The starting design is a 73-residue minibinder that lays its second and third helices across a β-sheet of the target, a ketosteroid isomerase-like protein from Pseudonocardiaceae. All structures and changes in binding here are computed, and none has been checked by experiment.

Target: MSRHQQIIRTYTSGFATCDLARILSCVSDDLVWEFNGQQVGQGKAAFEEQMARDLASGAAEVTIERFVEQGDAVVALNRGRFVPHGESEGMPFVSAEAYTFVDDKISRIQTFQPMN

Starting design: EEEEEEEEEVEEELSEWLGSIMLDGVKVMAEVIEGDDLRELVLLFAEISGGEDPSPSEELVDRFVELVEERRR

Predicted complex (target, then binder):
Amino acid sequence: MSRHQQIIRTYTSGFATCDLARILSCVSDDLVWEFNGQQVGQGKAAFEEQMARDLASGAAEVTIERFVEQGDAVVALNRGRFVPHGESEGMPFVSAEAYTFVDDKISRIQTFQPMN
Amino acid sequence: EEEEEEEEEVEEELSEWLGSIMLDGVKVMAEVIEGDDLRELVLLFAEISGGEDPSPSEELVDRFVELVEERRR
Repeated sequence: MSRHQQIIRTYTSGFATCDLARILSCVSDDLVWEFNGQQVGQGKAAFEEQMARDLASGAAEVTIERFVEQGDAVVALNRGRFVPHGESEGMPFVSAEAYTFVDDKISRIQTFQPMN
Repeated sequence: EEEEEEEEEVEEELSEWLGSIMLDGVKVMAEVIEGDDLRELVLLFAEISGGEDPSPSEELVDRFVELVEERRR
């Protein structure tokens, strides 16, 4: 497993344990992130604010089924469950997440999640 | 030109398998992933989007990848 793939596993694991510090440790200061083709935001400070809101809502238990990696780009193919805090059942989801790296930090995250 | 029109037809057909969101994802990733890895990505996006039955044809996927790479992102 490549170093970039190990970083993605560390990053992803933070959502299951609601570990904001772990998530932030994996990303660059100039991170840009997108959801389904739309830029959500840019910059680590804005990302921290968004991740804090997301983790306050619940945990995401993610299994990475496959990586496709070429150069500085890694795509993770995910299946998971989002479990709102205080609930025993989660909402299943699948997604593809593309990560672009600069100096072993994630500098761009592009999430593609079917909404059917 | 001719290839742009063919690309639209191929993309419309492929979107029946992937949906528009995942097709857009494949097109974005085609800027940095190419060749056999890109082909694999298209098939896996289809699997995630539509379950398991049926998959897009190998010919359709190959033609999409070829057209995208010819365009030079």

On the binder's helix 2, Ile21 rests on target Asn36, Met22 on Phe112 and Pro114, Val28 on Phe112, Met29 on Val75 and Ala98, and Val32 on Ala73. On helix 3, Leu41 meets target Val75, Phe45 covers Ala96 and Phe112, and Ile48 lies against Leu77, Val94 and Pro114. Binder Asp37 and the backbone of Glu34 hydrogen-bond to target Gln70, while Glu40 forms a salt bridge with Arg66.

Every replacement below is in the binder. Asn36 and all residues numbered 65 or higher belong to the target.

## Round 1: positions 37 and 48

With Asp37Ser and Ile48Phe, computed affinity improves over the starting design, and both carry forward. Ser37 gives up the hydrogen bond to target Gln70 and only grazes the sheet. Phe48 leaves Leu77, keeps Val94 and Pro114, and adds Pro92 and Phe93. An aromatic ring plausibly suits this broad, proline-rich patch, though the two effects can't be separated.

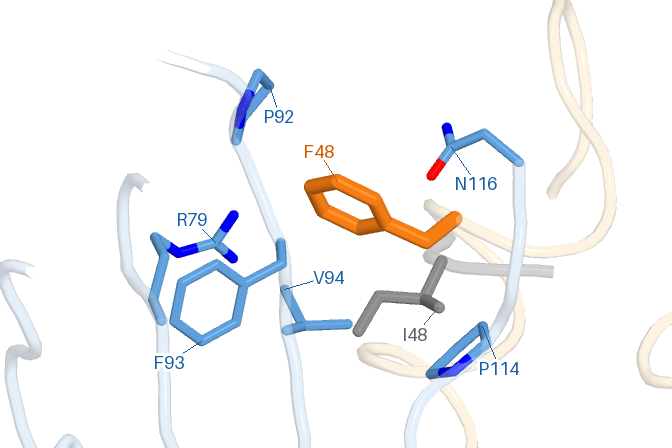
Ile48Phe near target Pro92, Phe93, Val94 and Pro114, with the old binder laid onto the new pose; old side chains are gray, new ones orange and target residues blue. Throughout, dashed lines are the polar contacts of just the one model drawn; the text counts only contacts that most of the models share.

## Round 2: positions 29, 33 and 47

The Met29Phe, Ile33Gln and Glu47Gln variant is one to drop, as it is predicted to bind far worse. It has no reliable modelled placement, so only the old contacts are known. Met29 spans target Val75, Ala96 to Ala98 and Phe112, loop residue Ile33 covers Val68 and Val75, and Glu47 pairs with Arg79. Putting a polar amide against those valines may be part of the cost.

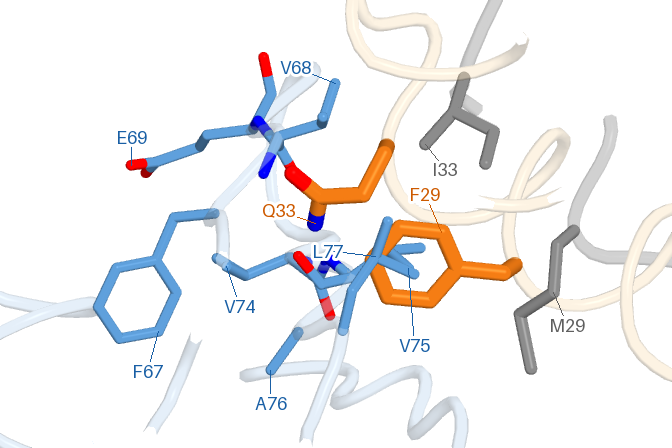
Met29Phe and Ile33Gln near target Val68 and Val75, with the variant laid onto the earlier pose.

## Round 3: positions 33 and 40

With Ile33Phe and Glu40Asp included, the binder is expected to underperform the best design so far. Phe33 keeps both target valines and adds Glu69, Gln70 and Ala73, but the binder shifts and Met29 leaves Ala96 and Glu97. Asp40 loses the Arg66 salt bridge and the Leu77 contact, probably because it is too short to reach.

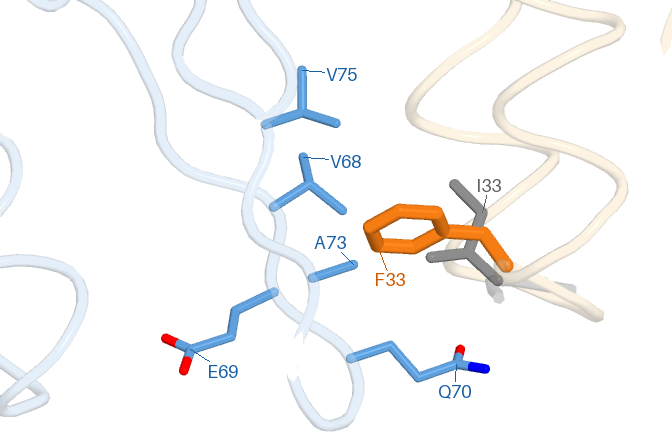
Ile33Phe near target Val68, Gln70, Ala73 and Val75, with the old binder laid onto the new pose.

## Round 4: positions 21 and 47

As for Ile21Thr with Glu47Arg, the variant is predicted to bind more tightly and becomes the best design so far. Thr21 keeps isoleucine's contacts with target Asn36 and Phe112, and a small polar group may sit more comfortably beside asparagine. Arg47 loses the Arg79 salt bridge and finds no lasting partner, so that pair appears dispensable. Elsewhere, Leu41 gains Ala96 and Phe48 gains Asn116.

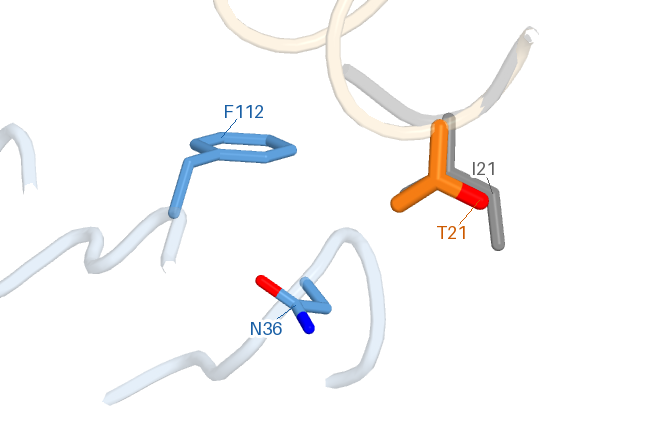
Ile21Thr beside target Asn36 and Phe112.

## Round 5: positions 29 and 34

In silico, Met29Phe with Glu34Ser lowers affinity relative to the best design so far. Position 34 has no stable target contact either way. Phe29 keeps most of methionine's partners but loses Val75, while Val28 comes off Phe112 and Leu41 off Ala96. A rigid ring seems to fit here less well than a flexible chain.

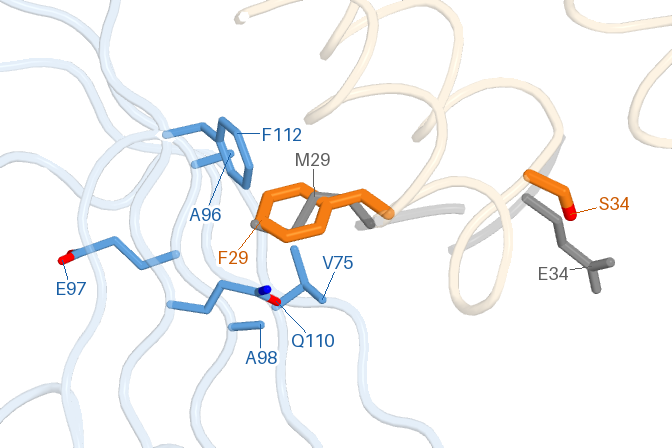
Met29Phe and Glu34Ser, with target Val75, Ala96, Ala98 and Phe112.

## Round 6: positions 25 and 37

The Gly25Met and Ser37Glu variant is discarded, with much weaker predicted binding and no trustworthy pose. Gly25 just brushes target Phe112, and Ser37 skims Arg66, Val68 and Leu77. Both may simply lack room for a long side chain, even one that could complement Arg66 in charge.

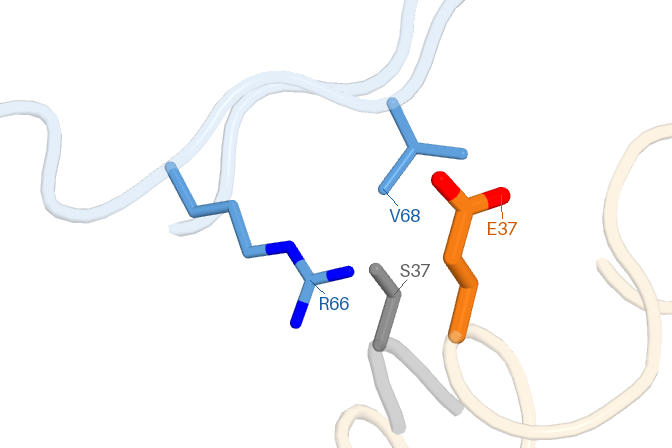
Ser37Glu near target Arg66 and Val68.

## Round 7: positions 21 and 31

Carrying Thr21Met and Glu31Leu, the binder is predicted to trail the best design so far. Met21 keeps target Asn36 but loses Phe112, which both threonine and isoleucine reach, hinting that a β-branched shape helps. Leu31 gives up glutamate's faint contact with Gln70 and gains nothing.

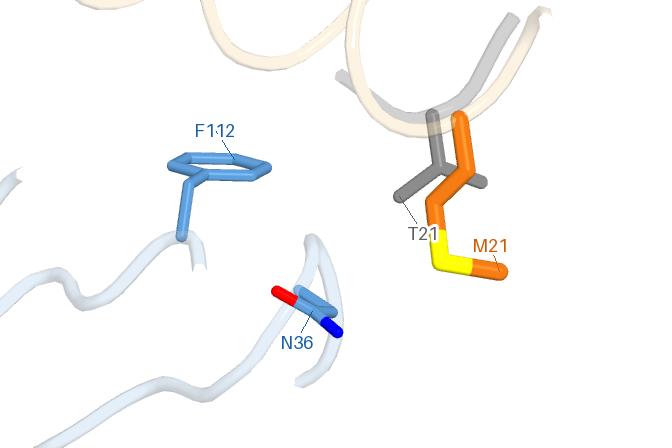
Thr21Met beside target Asn36 and Phe112.

## Round 8: positions 44 and 45

For Leu44Ala with Phe45Met, the prediction is looser binding. Phe45 covers target Ser95, Ala96, Phe112 and Pro114, whereas Met45 keeps only Ala96 and picks up Leu77. The binder shifts, position 44 moves from Val94 to Arg66, and Met22 leaves Phe112. Losing the ring that joins the sheet's center to Phe112 is a likely cost.

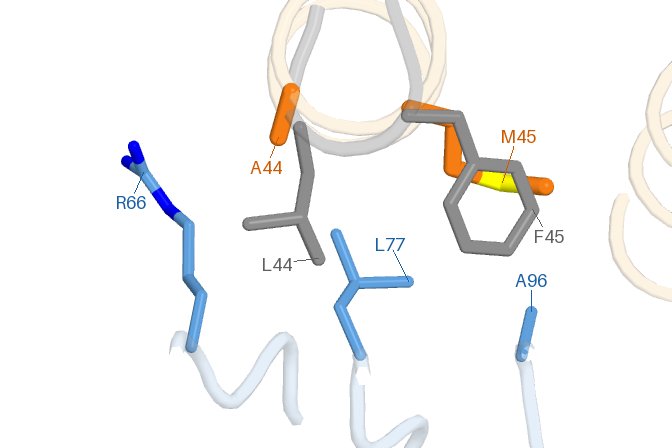
Leu44Ala and Phe45Met near target Arg66, Leu77 and Ala96, with the old binder laid onto the new pose.

## Round 9: positions 18, 33 and 44

With Leu18Met, Ile33Phe and Leu44Ala, computed affinity is about level with the best design so far, which stays in place. Position 18, on helix 1, makes no steady contact before or after. Phe33 again extends to target Glu69, Gln70 and Ala73, and Ala44 meets Arg66 in a shifted pose. Since both are tolerated here, suspicion for rounds 3 and 8 falls more on Glu40Asp and Phe45Met, although compensation is possible.

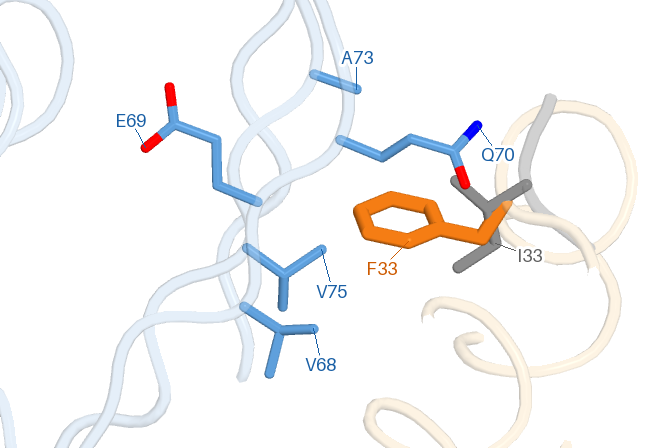
Ile33Phe near target Val68, Gln70, Ala73 and Val75, with the old binder laid onto the new pose.

## Round 10: positions 33 and 45

The Ile33Thr and Phe45Tyr variant is set aside, since it is predicted to bind far worse and cannot be placed with confidence. Each replacement brings a hydroxyl to a largely nonpolar contact, 33 at target Val68 and Val75, and 45 at Ala96, Phe112 and Pro114. Burying a hydroxyl without a partner is costly, and either could be responsible.

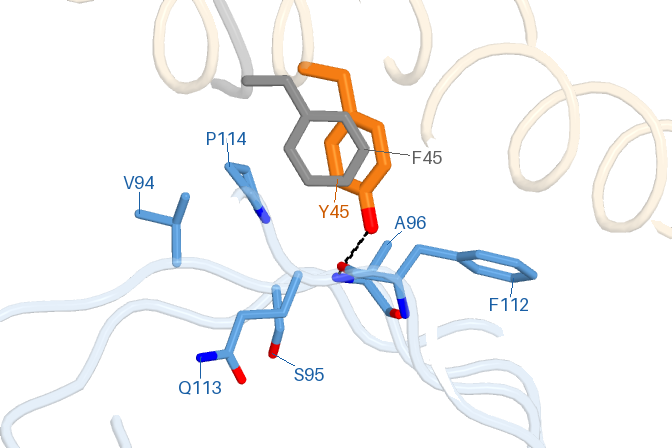
Phe45Tyr near target Ala96, Phe112 and Pro114.

## Round 11: positions 28, 33 and 48

With Val28Tyr, Ile33Val and Phe48Tyr together, the binder is expected to fall short of the best design so far. Tyr28 trades target Phe112 for a hydrogen bond to Gln110, the smaller Val33 keeps both valines, and Tyr48 hydrogen-bonds to Asn116 and the Pro92 backbone. Leu41 loses Ala96. Lost nonpolar packing may outweigh the new bonds, but the contacts single out no one replacement.

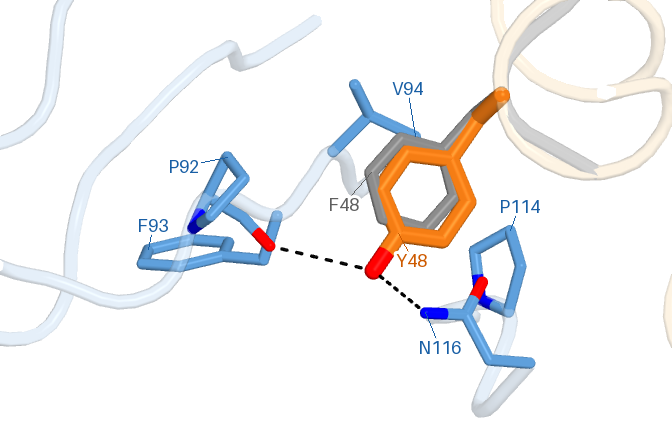
Phe48Tyr among target Pro92, Phe93, Val94, Pro114 and Asn116.

## Round 12: positions 22 and 28

Turning to Met22Tyr with Val28Thr, modelled binding is much looser. Tyr22 holds target Phe112 and Pro114 but loses Gln113, and Thr28 leaves Phe112 to graze Gln110. The pose shifts, taking Met29 off Ala96 and Glu97. Added bulk at 22 or polarity at 28 may unseat helix 2.

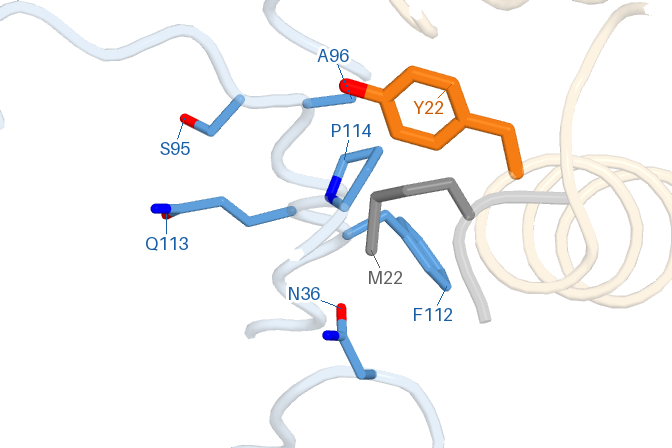
Met22Tyr near target Phe112, Gln113 and Pro114.

## Round 13: positions 40 and 44

In silico, affinity falls sharply with Glu40Lys and Leu44Val, and no dependable pose emerges. Lysine puts a positive charge where glutamate pairs with target Arg66, so repulsion is a reasonable guess. Valine is also shorter than the leucine that reaches Val94, and less favorable in a helix.

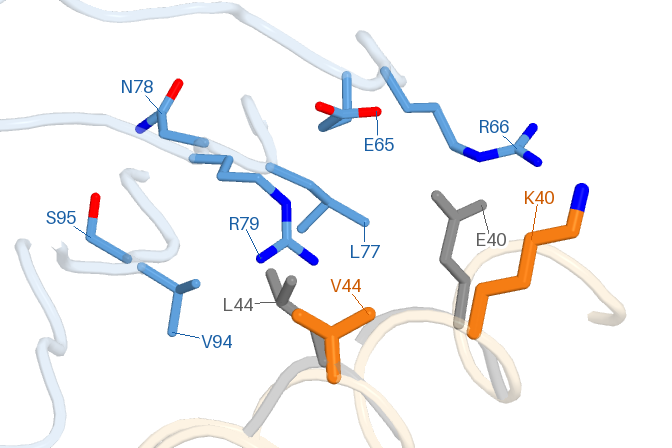
Glu40Lys and Leu44Val near target Arg66, Leu77 and Val94, with the variant laid onto the earlier pose.

## Round 14: positions 29 and 49

The Met29Ile and Ser49Val variant is not kept, as its predicted binding is weaker. Val49 firms up serine's light touch on target Pro114. Ile29, however, keeps only Val75 and Phe112, losing Ala96 through Ala98, and Met22 comes off Phe112. As in round 5, methionine's long, unbranched chain appears to bridge these strands better.

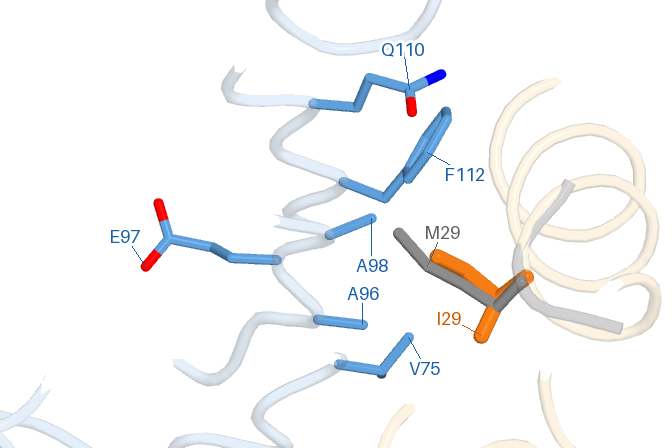
Met29Ile near target Val75, Ala96, Glu97, Ala98 and Phe112.

## Round 15: positions 25, 44 and 45

With Gly25Trp, Leu44Val and Phe45Met included, the binder is predicted to lag far behind the best design so far. Trp25 reaches target Ala96 and Gln110 through Phe112, but the binder shifts and Val28 loses Phe112. Val44 moves from Val94 to Arg66 and Leu77, and Met45 only skims Leu77 and Ala96. Tryptophan may act as a wedge, making its own contacts at its neighbors' expense.

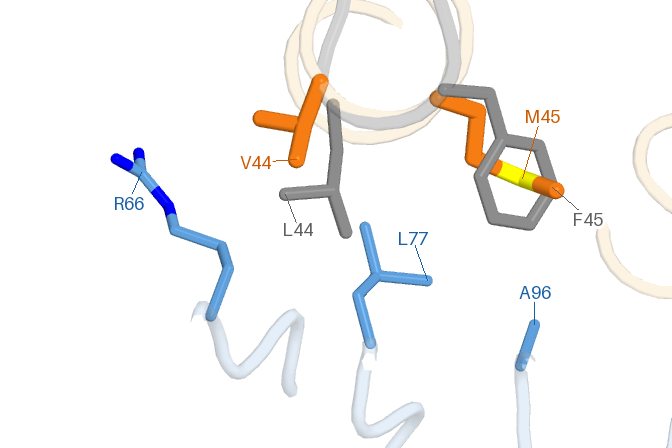
Leu44Val and Phe45Met near target Arg66, Leu77 and Ala96, with the old binder laid onto the new pose.

## Round 16: positions 41 and 44

As for Leu41Glu with Leu44Gln, predicted binding is much like that of the best design so far, and neither is adopted. Glu41 exchanges target Leu77 and Ala96 for Val68 and a salt bridge with Arg66. Gln44 leaves Val94 for Arg66 as the pose shifts. Polar contacts with the arginine seem to offset the lost leucine packing.

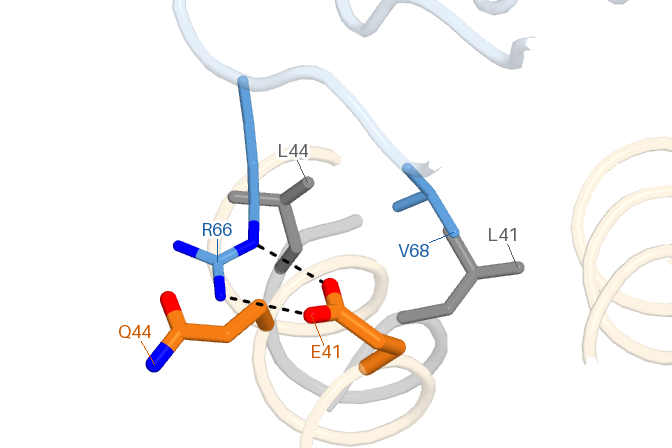
Leu41Glu and Leu44Gln near target Arg66 and Val68, with the old binder laid onto the new pose.

## Round 17: positions 33, 40 and 49

With Ile33Lys, Glu40Leu and Ser49Met, computed affinity declines steeply and the binder's placement is uncertain. Lys33 brings a charge to the position covering target Val68 and Val75, making it a natural suspect. Leu40 also cannot form the Arg66 salt bridge, and Met49 adds bulk beside Pro114, so the cause stays open.

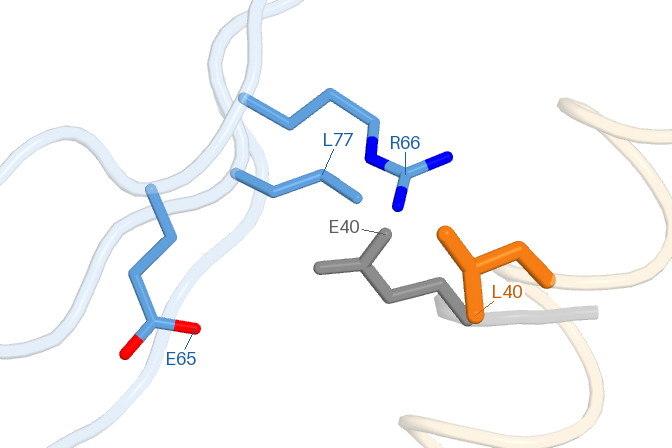
Glu40Leu near target Glu65, Arg66 and Leu77.

## Round 18: positions 40, 48 and 49

The Glu40Met, Phe48Tyr and Ser49Ile variant is a keeper, predicted to bind better than the best design so far. Met40 gives up the salt bridge but lies along target Glu65, Arg66 and Leu77, with no negative charge to repel Glu65. Ser37 now hydrogen-bonds to Arg66. Tyr48 retains all of phenylalanine's packing and adds hydrogen bonds to Asn116 and the Pro92 backbone, while Ile49 settles on Pro114. Met29 loses Phe112 and Phe45 loses Ala96. Tyr48 also features in round 11's predicted decline, so the credit belongs to the combination.

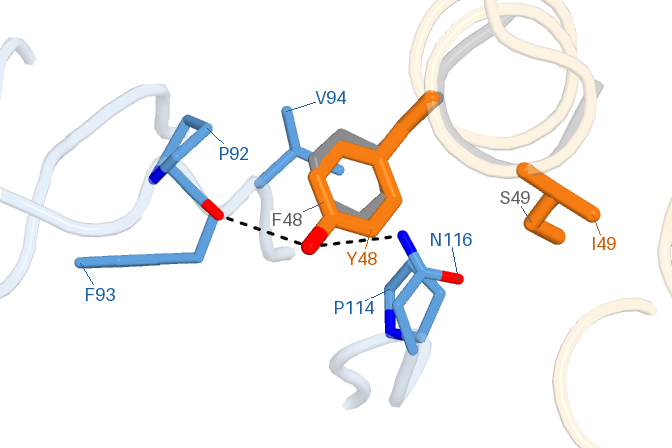
Phe48Tyr and Ser49Ile among target Pro92, Phe93, Val94, Pro114 and Asn116.

## What this target wants

The best design overall comes from round 18 and carries Ile21Thr, Asp37Ser, Glu40Met, Glu47Arg, Ile48Tyr and Ser49Ile. Its modelled interface is confident, and it is predicted to bind far better than the start.

Final design: EEEEEEEEEVEEELSEWLGSTMLDGVKVMAEVIEGDSLRMLVLLFARYIGGEDPSPSEELVDRFVELVEERRR

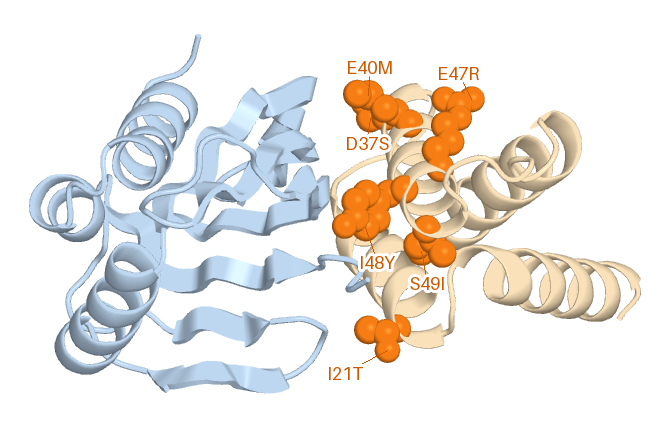
The whole final complex, with the target pale blue, the binder pale orange and side chains that differ from the start as orange spheres.

The predictions favor a largely nonpolar face on the sheet. That means binder Met22 and Val28 on target Phe112, flexible Met29 across Val75 and Ala96 to Ala98, a hydrophobic residue at 33 over Val68 and Val75, and Phe45 against Val94, Phe112 and Pro114. They also favor an aromatic ring at 48 on the Pro92 to Val94 patch, with Ile49 beside Pro114.

At the edges, the favored designs have Thr21 by target Asn36, a small Ser37 near Arg66, and a long, unbranched methionine or glutamate at 40 reaching Arg66 and Leu77. Positions 41 and 44 are more forgiving, and neither the Arg66 nor the Arg79 salt bridge appears essential.

The predictions argue against bulk at Gly25, polar or charged residues at 33, aspartate or lysine at 40, and replacing Met29 or Phe45. Because every round combines replacements, these preferences are inferences from the overall pattern.